Nanobody mutations against a phosphate ABC transporter substrate-binding protein

The target is a phosphate ABC transporter substrate-binding protein from Gammaproteobacteria.

Target sequence: MSTISFSIAPDIAPQRLPGWYIFATWLSKQINTPITTTDFSSFEKQKQALLDGKIDFLYANPYDAGWLVREQKFIALAQPTSDVAEVTVVAKVGGAITAVVDIPKGVNVAAADNADLRMLGAILLEPANLTKDDFTFVDVSNHILAIKALLSGKADIAMIPTKIFNGLSKTIANDLNPLVSTQARDIESVAHCFVLSPQMAEFAEPIKQVLKEMKNLPNGQSILDDIGVTDWKILENKDEIAFMIDLIYALQV

Starting nanobody, numbered sequentially like the target: QVQLQESGGGLVQAGGSLRLSCAGSGRMLENNKAAWFRQAPGKEREFVSSIQWEGGQTVYRDSVKGRFTIARDNAANAVYLQMNSLKPEDTAVYYCAAVILSDFRFYWGQGTQVTVSS

The predicted pose of the binder on its target:
Amino acid sequence: MSTISFSIAPDIAPQRLPGWYIFATWLSKQINTPITTTDFSSFEKQKQALLDGKIDFLYANPYDAGWLVREQKFIALAQPTSDVAEVTVVAKVGGAITAVVDIPKGVNVAAADNADLRMLGAILLEPANLTKDDFTFVDVSNHILAIKALLSGKADIAMIPTKIFNGLSKTIANDLNPLVSTQARDIESVAHCFVLSPQMAEFAEPIKQVLKEMKNLPNGQSILDDIGVTDWKILENKDEIAFMIDLIYALQV
Amino acid sequence: QVQLQESGGGLVQAGGSLRLSCAGSGRMLENNKAAWFRQAPGKEREFVSSIQWEGGQTVYRDSVKGRFTIARDNAANAVYLQMNSLKPEDTAVYYCAAVILSDFRFYWGQGTQVTVSS
Repeated sequence: MSTISFSIAPDIAPQRLPGWYIFATWLSKQINTPITTTDFSSFEKQKQALLDGKIDFLYANPYDAGWLVREQKFIALAQPTSDVAEVTVVAKVGGAITAVVDIPKGVNVAAADNADLRMLGAILLEPANLTKDDFTFVDVSNHILAIKALLSGKADIAMIPTKIFNGLSKTIANDLNPLVSTQARDIESVAHCFVLSPQMAEFAEPIKQVLKEMKNLPNGQSILDDIGVTDWKILENKDEIAFMIDLIYALQV
Repeated sequence: QVQLQESGGGLVQAGGSLRLSCAGSGRMLENNKAAWFRQAPGKEREFVSSIQWEGGQTVYRDSVKGRFTIARDNAANAVYLQMNSLKPEDTAVYYCAAVILSDFRFYWGQGTQVTVSS
């Protein structure tokens, strides 16, 4: 009897963990297969568990998804559909920061607590030689509050979806200086990704089918709300994330 | 626009060495990293190594650590890959790559063939 060992990336917000445990139990019933779930406090501990063969199924950060798919032959199953597919980094007009290369270490960054938004925004800071340890997120509950935190001086820059930035009134937009944006189509595939060990390949299509129908299945929408995901984009093959993987490898620290 | 041109590939016996070069336009330095990727026939393109232009920090895929060395020459706008102790499984087309985030694009060279005979 096969049991699937499941985990989620450590950059997923801790308050989402209960929803992810419910997801795993729910999925186990949908595919009629036992799923055990383990969370890890660090990427280093989770990577060691992956190398030890102790994780079969992972909701992976893009950096781990790249390595697992390209080097360990893991199967890419799905990514979240998201209103944050494109990100714009903004500063306040009239301040000291006028280009991404001018962003100093130690800045406060306003961004809603969405792992994909924050990860995409952090990638855009590469020209400033900033890593995740070089700045601090200011907690905000939505994208409009990120803009307010920037304009009030609680943050030095903000990361918001490009769709939100493009939809701002002229009055608000005139106070903002967009430093860099992910406007190219290729970036829209840079997100956390479900990946599955090749040893569990028989479960790839059942899991994809359940994810595809999730919002229409009993309790599916409630679980999506709990984990902060709108819906899933099912991946037919790894070529759909090839740009993400090449990008992550080229930019790795 | 960024243009990249690799050179230095060829045929070599197992245990041998090759040095690849990548000459690029001045815009390569606009973003802080350059990389080597490789692709064997019928296989996926895979990461080999990267180097940070500022600071010189390097990353290697595990299978090439200790055998390959990446280096840069910022003044010449060039990146190099020294490949020692070559194995038949290193046979591939090797590509130089740069990401220019202001363009939000990858730029790739044309590739150079490396063939390692046993």

All structures and effects on binding described here are model predictions, and none has been measured.

The first step combines K33W in the binder's CDR1 with L101F in CDR3, and predicted affinity falls sharply. In the starting baseline, K33 hydrogen-bonds to the backbone of target L251 and Q252, while L101 rests against target E126 and P127. The variant has no reliable pose. Losing lysine's flexible, charged donor could explain this, as could the added aromatic bulk.

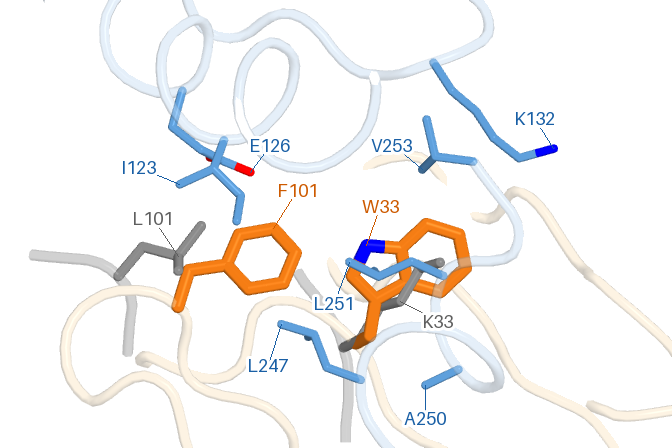
K33W and L101F near target E126, A250 and L251, with old side chains gray, new ones orange and target residues blue. Here and below, any dashes link polar atoms that lie close in one sampled model; the discussion ignores those that don't recur across predictions.

V99A with F104L, both in CDR3, brings a large predicted loss. V99 only grazes target L247 and A250, whereas F104 lies against target L124, T182 and I187. Both mutations trim hydrophobic side chains, and the model can no longer place the binder with confidence. Their separate effects are unknown.

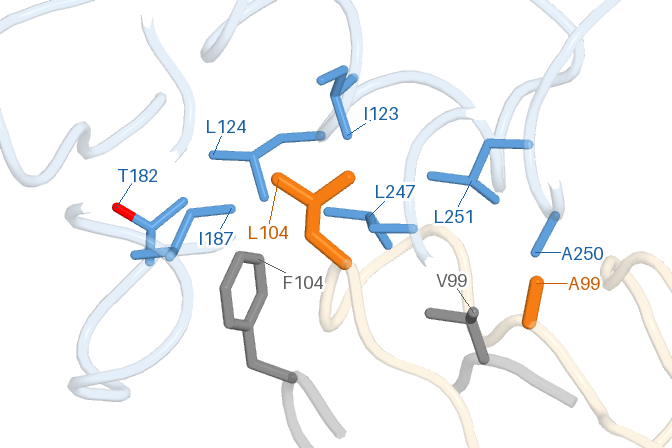
V99A and F104L overlaid on the baseline pose, near target L124, I187 and L247.

With N31F in CDR1 and F106M in CDR3, predicted affinity rises strongly. F106 packs against target F243, D246, L247 and A250, and M106 keeps D246 and L247. Binder L101 also gains contact with target L251. Position 31 goes from brushing target P127 to having no consistent partner, so a better fit of flexible methionine against the helix is the likelier explanation, though it is not isolated. This becomes the baseline.

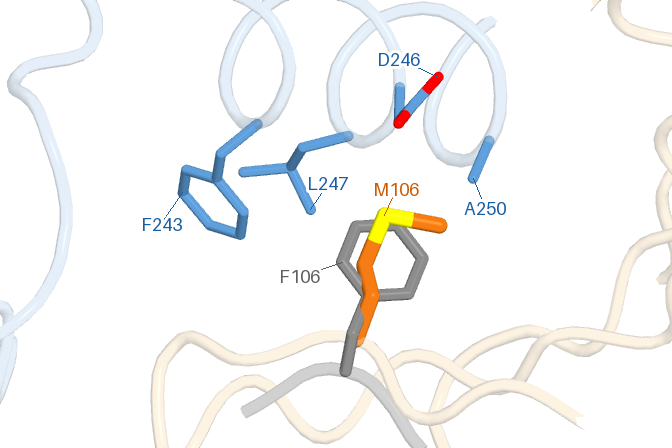
F106M beside target F243, D246, L247 and A250.

S102N and D103P in CDR3 leave predicted affinity essentially unchanged. Both original residues lightly touch target Q183. P103 sits more firmly against it and N102 also skims target S181, but binder K33 and R45 lose hydrogen bonds to the backbone of target A250 and R70, respectively. These changes may cancel, and the baseline stays.

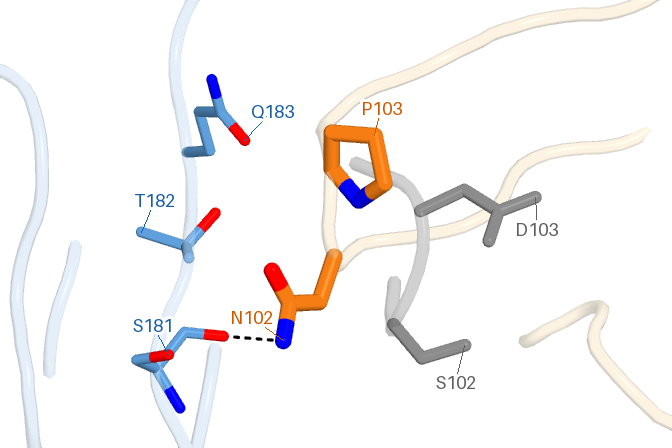
S102N and D103P beside target S181, T182 and Q183.

Predicted affinity decreases greatly with Q57S in CDR2 and L101T. Q57 gives up only a marginal contact with target V253. L101 spans target I123, E126 and L251, but the shorter, more polar threonine reaches only I123. The pose shifts and the same K33 and R45 hydrogen bonds disappear, suggesting that leucine helps seat the binder.

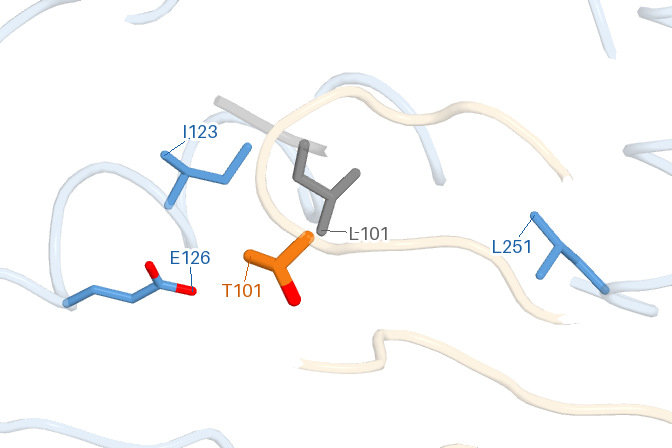
L101T beside target I123, E126 and L251.

The next step joins A35T in CDR1 and V59E in CDR2 with D103E and F104Y, for a predicted loss. T35 presses closer to target A250, and binder K33 gains a salt bridge to target E126. However, E59 loses valine's contact with target V253, and Y104 keeps target L120 and T182 while losing I187, V190 and L247. E103 remains peripheral. Adding polar groups at hydrophobic contacts may be the cost.

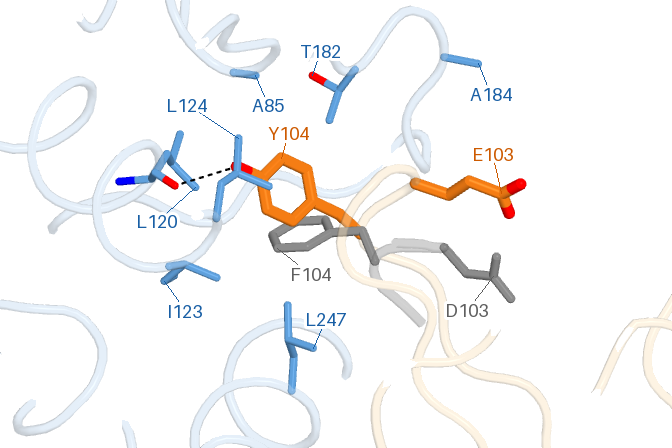
F104Y and D103E near target L120, T182, A184 and L247.

K33Y, L101I, S102D and F104L together make predicted affinity fall steeply. Tyrosine replaces the amine that bonds to the backbone of target A250, L251 and Q252, and the packing residues at binder positions 101 and 104 both change shape. S102 has little contact to lose. With no dependable pose, the cause cannot be assigned.

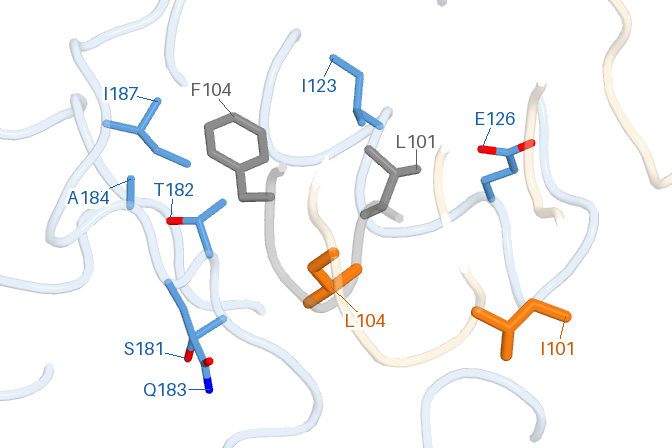
F104L and L101I overlaid on the baseline pose, near target I123, E126, T182 and I187.

A large predicted loss follows L101Y with F104T, again without a convincing pose. Tyrosine may crowd leucine's place between target I123 and L251, while threonine offers little nonpolar surface to the patch around target L120, I187 and L247 that F104 covers.

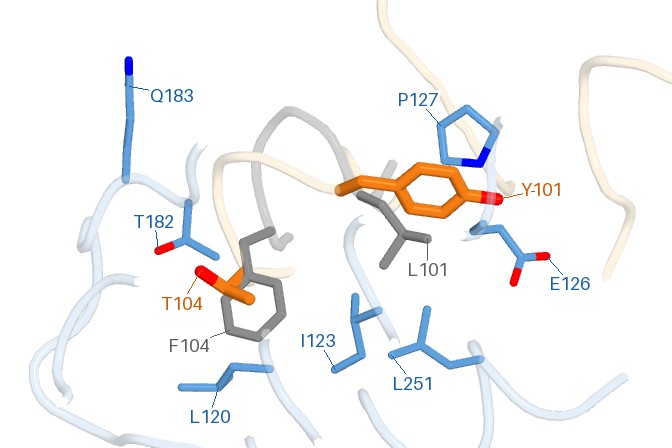
L101Y and F104T near target L120, I123, T182 and L251.

For R105Y and M106W in CDR3, predicted affinity drops far below the baseline. Y105 packs against target D186, where arginine only grazes F243, and W106 adds target F243 and A250 to methionine's contacts. Elsewhere, binder K33 and V59 lose their hold on target Q252, and framework F37 leaves target Y249. The larger rings may gain local contact by displacing the rest of the interface.

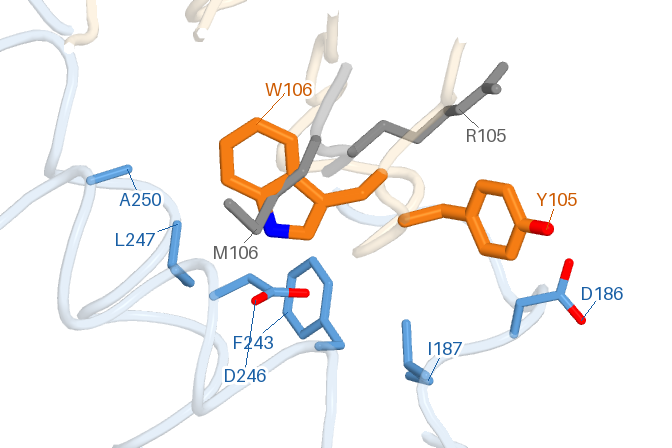
R105Y and M106W near target D186, F243, D246 and L247.

Pairing K33Y with S50Q in CDR2 decreases predicted affinity sharply and leaves the pose uncertain. Tyrosine probably cannot reproduce lysine's bonds to the target backbone. S50 sits just within reach of target A250 and Q252, where glutamine may lack room.

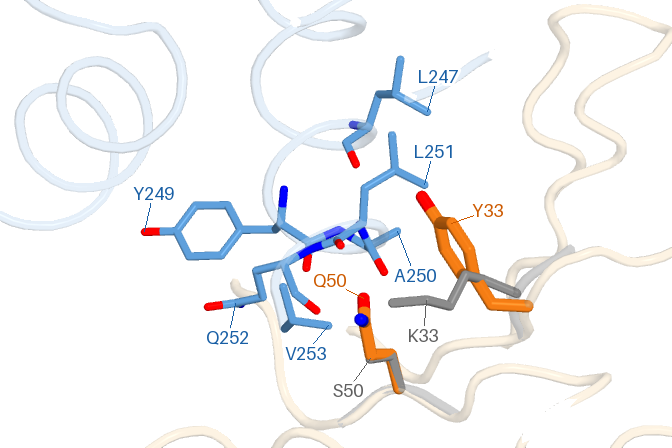
K33Y and S50Q overlaid on the baseline pose, near target A250, L251 and Q252.

D103R with F104L yields a predicted gain and becomes the baseline. R103, like the aspartate, only brushes target Q183, and L104 touches target L120, F243 and L247 lightly, making less contact than phenylalanine. Meanwhile, binder S102 gains a backbone-to-backbone hydrogen bond with Q183, and K33 packs against target E126. The loop may settle better, or the charge reversal may suit this acidic target. F104L also appears in two losing steps, so its partners evidently matter.

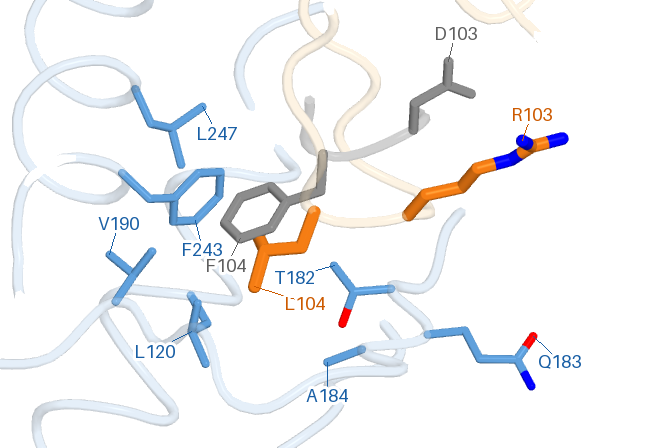
D103R and F104L near target L120, Q183, F243 and L247.

Predicted affinity falls heavily with V99M and M106Y, and no trustworthy pose emerges. V99 and M106 both lie against target L247, with M106 also covering F243 and D246. Enlarging both may overfill the space along this helix.

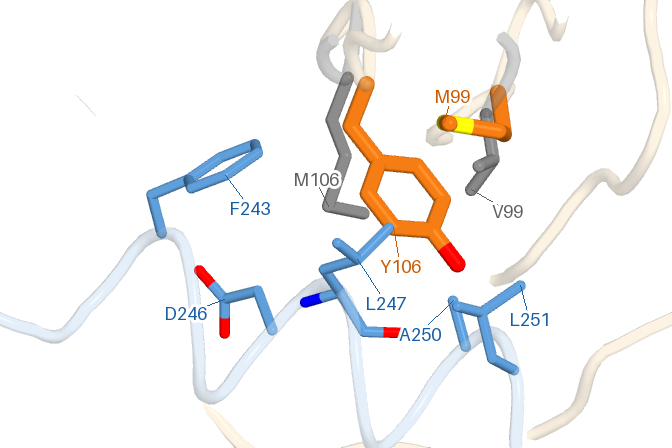
V99M and M106Y overlaid on the baseline pose, near target F243, D246 and L247.

Combining S50P, S102L, L104F and R105L produces a large predicted loss. P50 packs against target A250, Q252 and V253, and F104 restores broad hydrophobic contact. L102 keeps the backbone bond to target Q183, while L105 has no steady partner. Yet binder K33 loses its contact with target E126 and its hydrogen bonds to A250 and L251. Nearby proline may disturb it, and the extra packing does not appear to compensate.

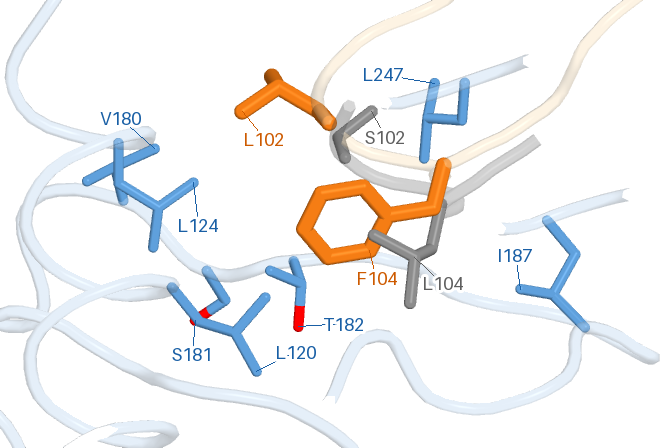
L104F and S102L near target L120, S181, T182 and I187.

With N32D and K33R in CDR1, plus S50D and S102F, predicted affinity decreases drastically and the binder cannot be placed reliably. N32 lies at the edge of target E126, which could repel an aspartate. Arginine keeps K33's charge but changes its shape, and D50 would put a carboxylate near target A250. Any of these, or bulk at position 102, could contribute.

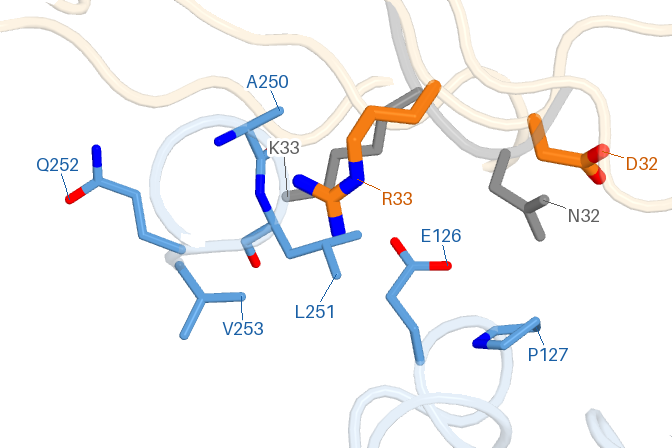
N32D and K33R overlaid on the baseline pose, near target E126, P127, L251 and Q252.

Predicted affinity increases with F31N, the CDR2 mutations E54D and G56S, and S102R. Positions 31 and 54 have no stable target contact before or after, and R102 retains the backbone bond to target Q183. S56 adds a hydrogen bond to target N129, which glycine has no side chain to make. Binder W53 now packs against target P127 and bonds to its backbone, while K33 trades its bonds to target L251 and Q252 for a salt bridge with E126. Closer engagement of this region plausibly explains the gain, though no single mutation can be credited. All four are kept.

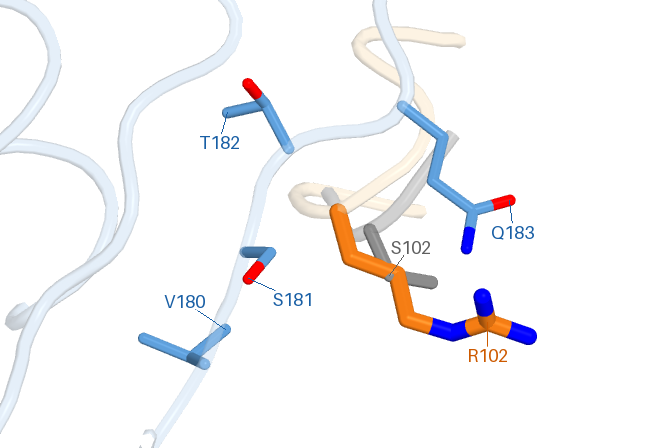
S102R beside target V180, S181, T182 and Q183.

This design is the best overall, with a confidently modelled interface and predicted affinity far above the start. It carries E54D, G56S, S102R, D103R, F104L and F106M, with position 31 back to asparagine.

Final sequence: QVQLQESGGGLVQAGGSLRLSCAGSGRMLENNKAAWFRQAPGKEREFVSSIQWDGSQTVYRDSVKGRFTIARDNAANAVYLQMNSLKPEDTAVYYCAAVILRRLRMYWGQGTQVTVSS

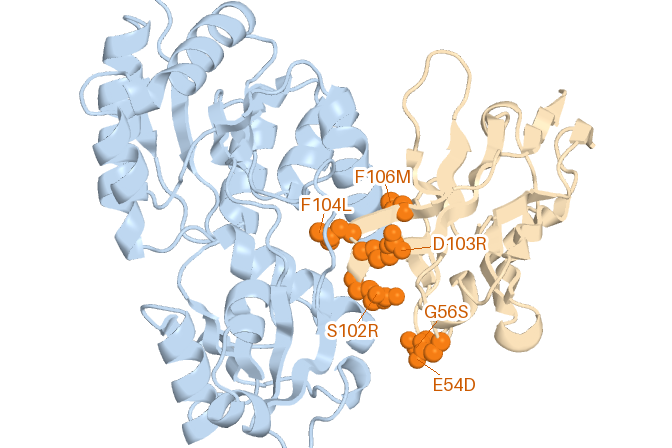
The final complex, with the target pale blue, the binder pale orange and side chains that differ from the start as orange spheres.

The predictions favor a binder that covers the target helix from F243 to L251 with moderately sized hydrophobic side chains: valine at 99, leucine at 101 and methionine at 106. Leucine at 104, alongside R103, serves the neighboring target L120 and T182. Framework F37, F47 and W108 pack against the same helix, while E44 and R45 form salt bridges with target K238 and D246. These framework positions are never varied.

For polar contacts, the predictions favor lysine at 33, reaching target E126 and the A250 backbone, and hydrogen-bonding Q52 and S56 facing target N129, with W53 against P127. Position 102 binds target Q183 through its backbone and accepts several side chains. They argue against replacing K33, L101, V99 or the small S50, against aromatics at 106, and against polar residues at 104, although each of these is tested only in combination. Added packing is best avoided when it pulls K33 away from the target.